Designing a minibinder against a Mucorales macro domain-containing protein

How can a small helical protein grip a surface made mostly of loops and rich in charge? This site on a macro domain-containing protein from Mucorales mixes lysines, arginines and aspartate with a tyrosine, a valine and exposed backbone. Each polar group that a binder buries gives up water and needs a suitable partner in return.

Target sequence: MTFDFEEQHGSLFDSVSSSPSQPDGLVVCLGEDLRFGKGIASGFKQRYGNHQHHLQAQKRTVGQVVHVSASPSSKRHVFYLISRPKVYNRTNYADFEACLIQLRRATEQLGVWRLAVPQDFGTDGLQDKHIKDLLFKTFHGWQGKMVMYNDDSM

Starting binder, 80 residues: SFKLKKGEKLTDKQFQEIRRQIYEQAEKYESMGMSLKEFKKRMKKLKKKYKKKFKDHMNKKDRKQLNEIFDDLIDDYENQ

Predicted complex (target, then binder):
């Protein structure tokens, strides 16, 4: 079992959790090289900036999480899961799981109880079923809500 | 490096190796601290090298992805 998990269609960037009264978090995987590449991660760069000096100062390695505020006036947090060494590397399930453990810890420490995540977390090749298995394992008993956004634009 | 017969298309694995090589070379140029103008010049030359070498081995998707890789790298350097 369990935590409060929901799937929705649409863009996580337009998520209801942009409410000014409640902190929320958006999540995506990056490489340790902090390159956003293409796909959903590039949308994070376009909207929230690359934050290179701030992100680099956190000294993150694979299995760890980098956190920034979306803007100085926003209650929205952005969590970058360092799931692979380089943008061109594939993410493996063990490293992704380590990132999820650290993500949960970060949300609890920051008081963030609402997460919006993309369908594949911005990984390249991790399967949806196995991602969900890991989510239910690592977020078992988590008191917040996670909404996974499935991009169905064609 | 890998050998390709005339008309043979790159596999996904082969294209990913090319992608890795391009990122690796861009990292080397970036570490040199060159101007944006010089970086663009070197990246355009590198792009032409790969396009020439693999001209007959890329499908439409591969060519589009190759262009995107170089555009993204130039954009990343410009916005540092």

All structures and rankings here are computed predictions, with no experiment behind them. Each variant is built on the baseline, the best design so far, and compared with it.

Variant 1. Problem: In the binder's third helix, Gln65 grazes target Lys38 and Asn79 grazes target Asn50. What does Gln65Asp + Asn79Ser do? Solution: The pair ranks far better and becomes the baseline. Asp65 lies against Lys38 in a salt bridge, replacing one from binder Glu68, while Ser79 still only brushes Asn50. Binder Gln16 gains a hydrogen bond to target Asp124, and binder Arg19 meets Lys38 despite their like charges. The new charge pair is a plausible cause, but neither mutation is tested alone.

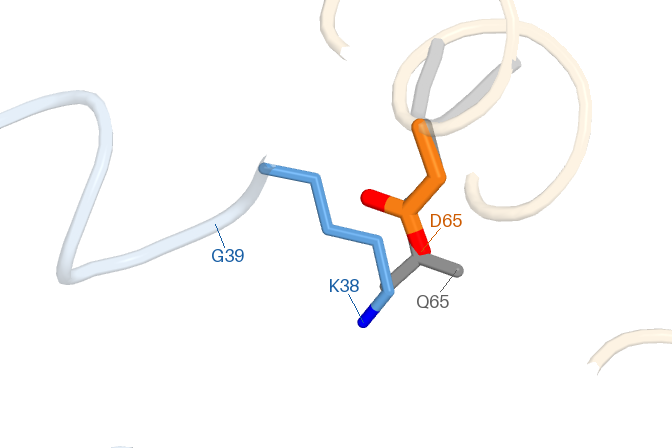
Gln65Asp near target Lys38 and Gly39, with the old binder laid onto the new pose, the old side chain gray, the new one orange and target residues blue. These views use one predicted model apiece and draw its polar contacts as dashes; only those that persist from model to model count as bonds in the text.

Variant 2. Problem: Binder Leu73, in the third helix, makes only light contact with target Arg35. How does Leu73Tyr fare? Solution: It ranks far worse and is dropped. The binder can no longer be placed reliably, so there are no new contacts to read. Tyrosine can stack against arginine, but its larger, rigid ring may not fit here.

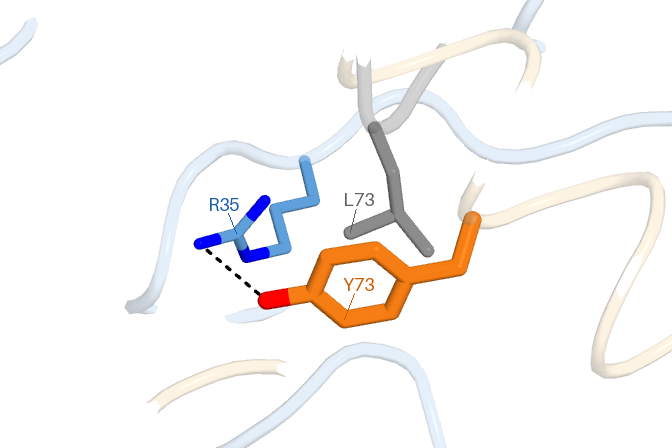
Leu73Tyr beside target Arg35.

Variant 3. Problem: Binder Asp65 rests against target Lys38 and pairs with its charge. What follows from Asp65Glu, the same charge on a longer arm? Solution: The variant ranks far worse and is discarded. Glu65 keeps both the packing and the salt bridge, while binder Gln16 loses its hydrogen bond to target Asp124. The extra methylene may shift how the binder sits, although the local contacts do not explain so large a fall.

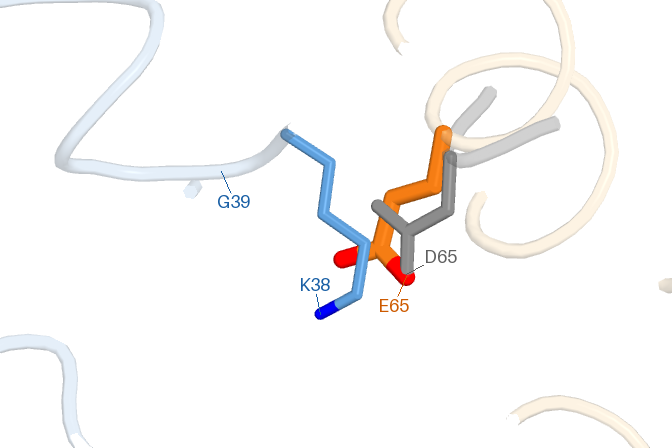
Asp65Glu with target Lys38 and Gly39.

Variant 4. Problem: Gln16, in the binder's first helix, hydrogen bonds to target Asp124. What happens with Gln16Arg? Solution: This ranks better and is carried forward. Arg16 forms a salt bridge with Asp124 and hydrogen bonds to the backbone of target Tyr88 and Asp124, while lying against the like-charged target Arg90. Binder Asp12 now pairs with Arg90, and binder Arg19 bonds to the backbone of target Val87. Arginine's broad guanidinium group probably helps by linking neighbouring target loops.

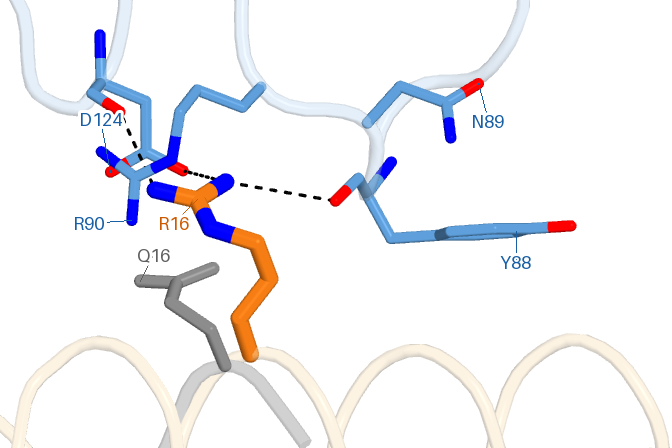
Gln16Arg among target Tyr88, Asn89, Arg90 and Asp124.

Variant 5. Problem: Binder Gln21, in the first helix, has no lasting target contact, whereas Asp76, in the third, forms salt bridges with target Arg35 and Lys45. Where does Gln21Arg + Asp76Ile land? Solution: It ranks far worse, with no dependable placement, and the baseline stays. Removing an acid and adding a base may be unfavourable against this largely positive surface, but the result cannot separate the mutations.

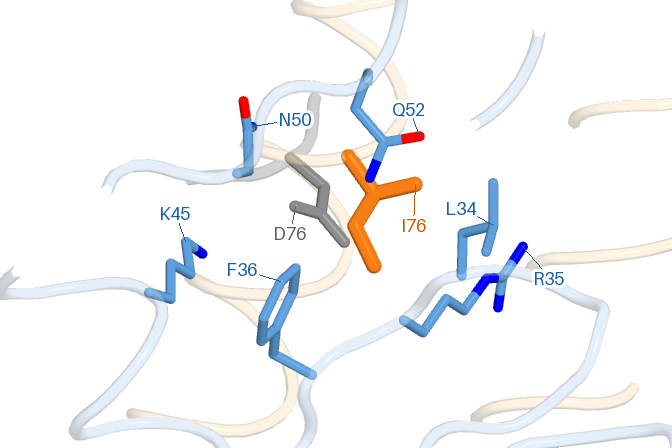
Asp76Ile with nearby target residues, including Arg35, Lys45 and Gln52.

Variant 6. Problem: Ser35 sits in a binder loop and makes no consistent contact with the target. Does Ser35Pro matter? Solution: The ranking is about the same, and serine is retained. Pro35 also stays clear of the target. Proline restricts the backbone, which this loop apparently tolerates without much effect on the interface.

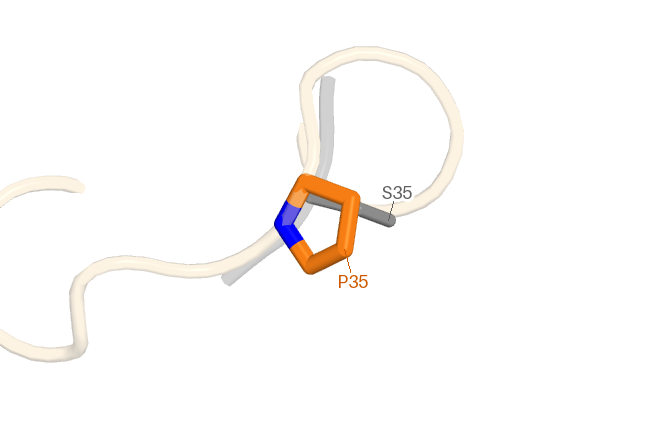
Ser35Pro, with no target residue close enough to draw.

Variant 7. Problem: Binder Asp76 pairs with target Arg35 and Lys45. What does Asp76Ile do by itself? Solution: Again the design ranks far worse and is set aside, its position on the target uncertain. On this baseline, the fall does not require the mutation at binder position 21. Isoleucine cannot form salt bridges, so this particular design may depend on those of Asp76.

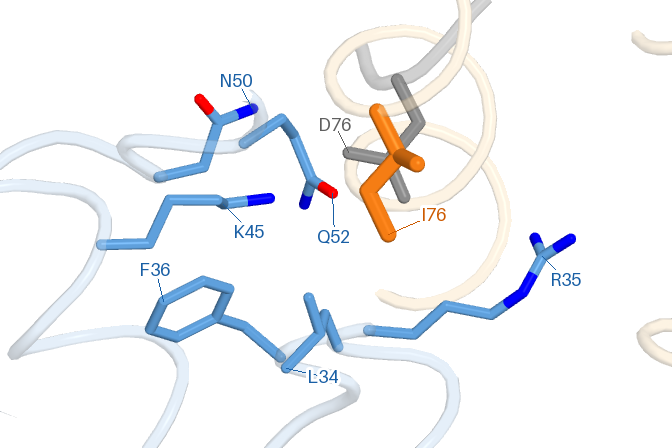
Asp76Ile near target Leu34, Arg35, Phe36, Lys45, Asn50 and Gln52.

Variant 8. Problem: Binder Lys13, in the first helix, has no regular partner on the target. What comes of reversing its charge with Lys13Asp? Solution: The result ranks better and becomes the baseline. Asp13 forms a salt bridge with target Arg90, joining binder Asp12. The gain likely comes from putting an acid in place of a base near that arginine, which may also offset the positive charge of binder Arg16 close by.

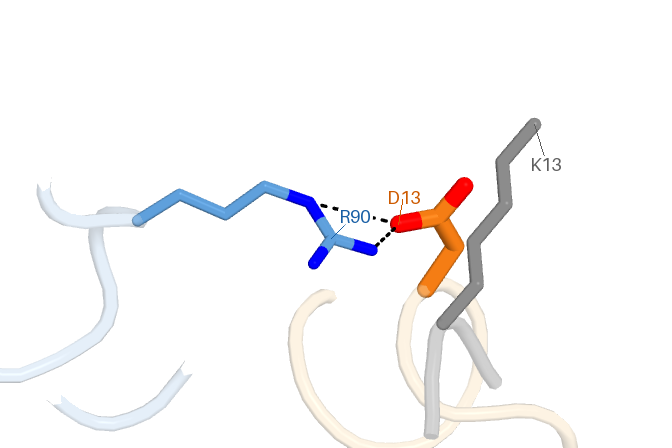
Lys13Asp beside target Arg90.

Variant 9. Problem: Binder Asp13 is paired with target Arg90. How does Asp13Arg compare? Solution: It ranks worse, so aspartate stays. The salt bridge disappears, and Arg13 only skims Arg90. Both lysine and arginine trail aspartate at this position, which suggests that complementary charge is what counts.

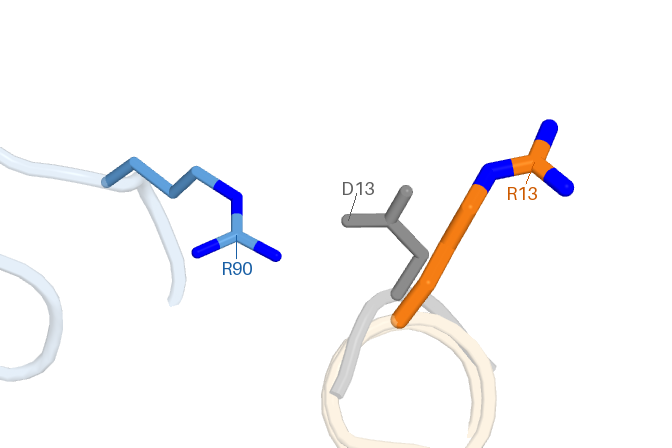
Asp13Arg next to target Arg90.

Variant 10. Problem: Binder Arg20, in the first helix, leans on target Tyr88. What is the effect of Arg20Lys? Solution: The two designs rank about level, and the baseline is unchanged. Lys20 also lies against Tyr88, and binder Asp75 gains a packing contact with target Lys45. Either long, positive side chain seems able to cover the ring.

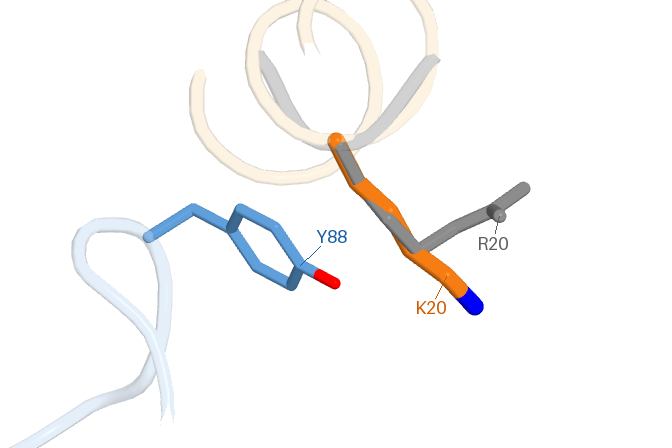
Arg20Lys with target Tyr88.

Variant 11. Problem: Binder Asp76 still bridges target Arg35 and Lys45, but the baseline now includes Asp13. How does Asp76Ile fare in this setting? Solution: This time it ranks about the same, and it is not adopted. Ile76 nestles against target Arg35 and Gln52, while binder Leu73 loses touch with Arg35. Binder Phe15, Glu27 and Glu68 gain contacts with target Lys38, Lys86 and Ser42, respectively. Perhaps the added anchoring from Asp13 makes the salt bridges of Asp76 dispensable. A mutation's cost can depend on the rest of the design.

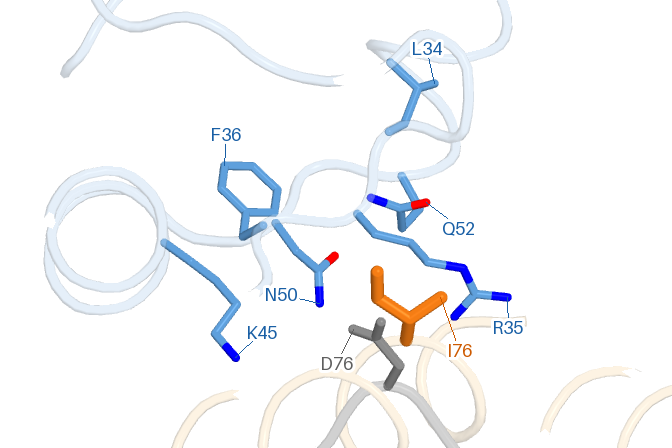
Asp76Ile amid target residues including Arg35, Lys45 and Gln52.

Variant 12. Problem: Binder Tyr23, in the first helix, fits against target Arg35, Val87 and Tyr88. What does Tyr23Leu bring? Solution: The design ranks far worse and is dropped, and no trustworthy pose emerges. Leucine is hydrophobic, but it probably lacks the reach and flat face needed to span these target side chains.

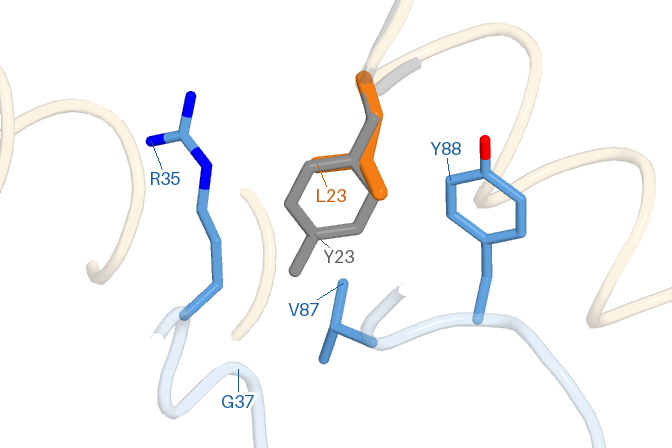
Tyr23Leu near target Arg35, Gly37, Val87 and Tyr88, with the variant laid onto the earlier design's pose.

Variant 13. Problem: Binder Arg16 lies along target Tyr88, Asn89 and Arg90, pairs with Asp124, and bonds to the backbone of Tyr88, Asn89 and Asp124. How does Arg16Lys compare? Solution: Lysine ranks far worse, so arginine remains. Lys16 keeps only a hydrogen bond to the Asp124 backbone. Binder Asp12 loses its salt bridge to Arg90 and binder Arg19 leaves target Lys38, although binder Glu27 pairs with target Lys86. Positive charge alone appears insufficient, probably because a compact amine cannot reproduce the guanidinium's spread of hydrogen bonds.

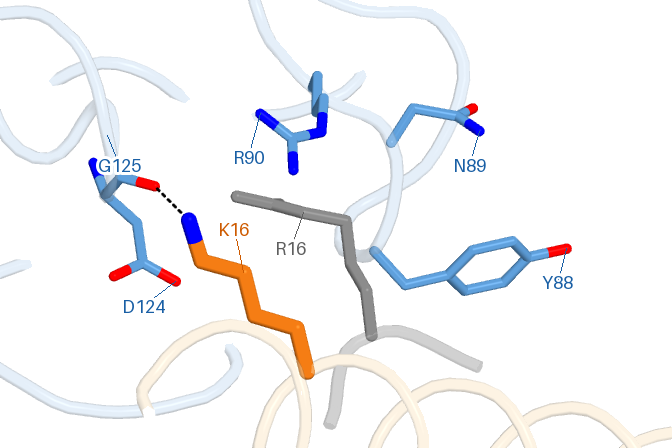
Arg16Lys among target Tyr88, Asn89, Arg90, Asp124 and Gly125.

Variant 14. Problem: Binder Glu68, in the third helix, rests against target Lys38 and hydrogen bonds to the backbone of target Gly39. What happens with Glu68Gly? Solution: The variant ranks worse and is not kept. Gly68 makes just a glancing contact with target Gly37. Losing the side chain's packing and hydrogen bond is the likely cost, and glycine may also loosen the helix.

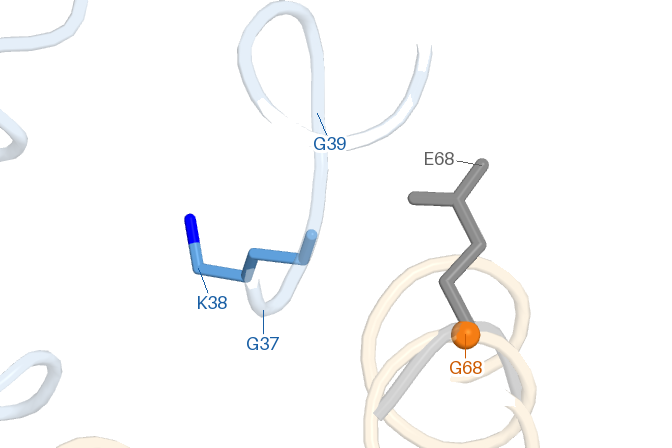
Glu68Gly beside target Gly37, Lys38 and Gly39.

Variant 15. Problem: Binder Tyr23 spans target Arg35, Val87 and Tyr88. How does the small, polar replacement Tyr23Asn fare? Solution: It ranks far worse and is discarded, leaving no reliable model of the interface. With both leucine and asparagine falling so far, the large aromatic side chain is probably what suits this patch.

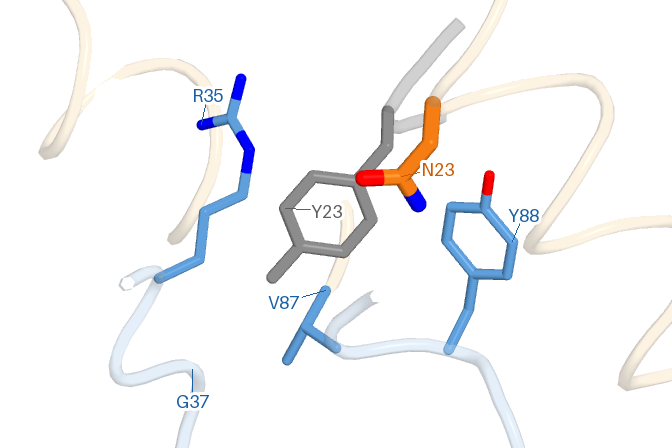
Tyr23Asn near target Arg35, Gly37, Val87 and Tyr88.

Variant 16. Problem: Binder Glu68 contacts target Lys38 and the Gly39 backbone. What does the charge reversal Glu68Lys do? Solution: The ranking is far worse, and glutamate stays. Lys68 merely brushes target Ser42. Binder Arg16 loses its packing with target Tyr88 and its bond to the Asp124 backbone, while binder Glu27 gains target Lys86 as a partner. Like glycine, lysine cannot accept the backbone hydrogen bond, and repulsion from Lys38 may explain its larger penalty.

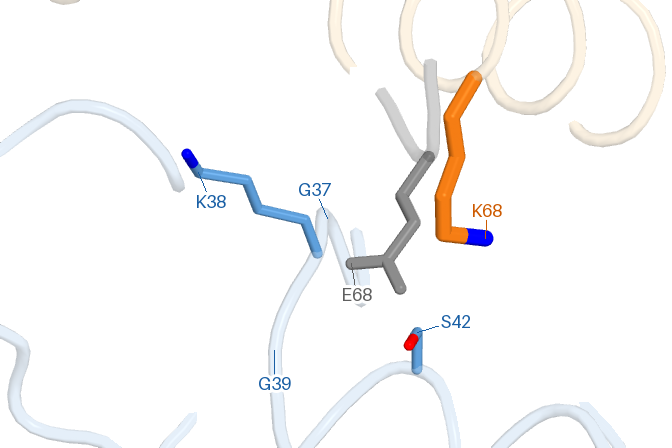
Glu68Lys with target Gly37, Lys38, Gly39 and Ser42.

Variant 17. Problem: Binder Arg20 covers target Tyr88, and binder Glu68 meets target Lys38 and Gly39. What results from Arg20Asn + Glu68Lys? Solution: The pair ranks far worse and is dropped, with the binder's placement unresolved. Glu68Lys alone already causes a large fall, so the effect of shortening the side chain at position 20 remains unknown.

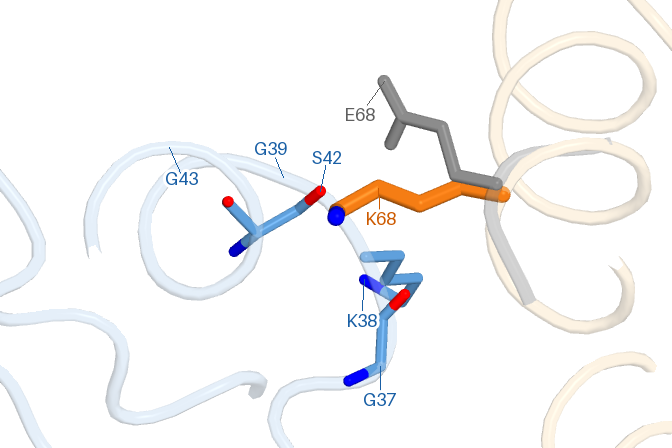
Glu68Lys near target Gly37, Lys38, Gly39, Ser42 and Gly43, with the variant laid onto the earlier design's pose.

The best design overall is variant 8, carrying Lys13Asp + Gln16Arg + Gln65Asp + Asn79Ser. It ranks far better than the start, and its interface is predicted with confidence.

Final binder sequence: SFKLKKGEKLTDDQFREIRRQIYEQAEKYESMGMSLKEFKKRMKKLKKKYKKKFKDHMNKKDRKDLNEIFDDLIDDYESQ

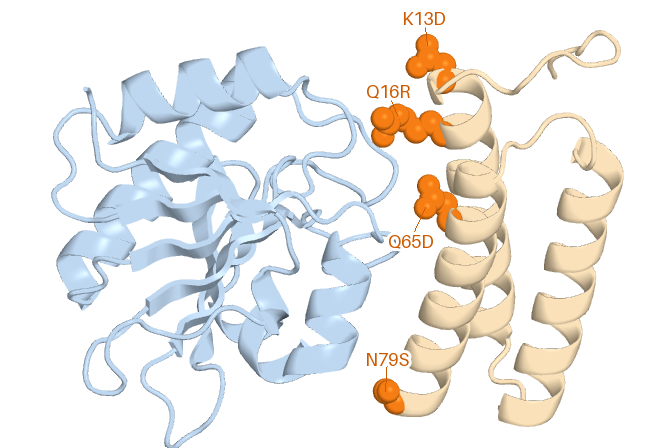
The whole final complex, with the target pale blue, the binder pale orange and side chains that differ from the start shown as orange spheres.

What does this target want from a binder? On the binder's first helix, the predictions favor arginine at 16 to engage target Asp124 and the nearby backbone, and tyrosine at 23 to span target Arg35, Val87 and Tyr88. They favor an acid at 13, alongside Asp12, facing target Arg90. Arginine and lysine serve about equally at 20, against target Tyr88.

On the binder's third helix, they favor the short aspartate at 65 for target Lys38, and glutamate at 68 for Lys38 and the Gly39 backbone. Leucine is preferred to tyrosine at 73. Binder Asp72, Asp75 and Asp76 all pair with target Lys45 in the model. Only Asp76 among them is varied, and it is the safer choice there because isoleucine is tolerated on just one of the baselines tried.

The predictions argue against a base at binder positions 13 or 68, glycine at 68, and smaller, nonaromatic residues at 23. They also warn against assuming that equal charge means equal fit, since lysine at 16 and glutamate at 65 each rank far worse than the residue they replace.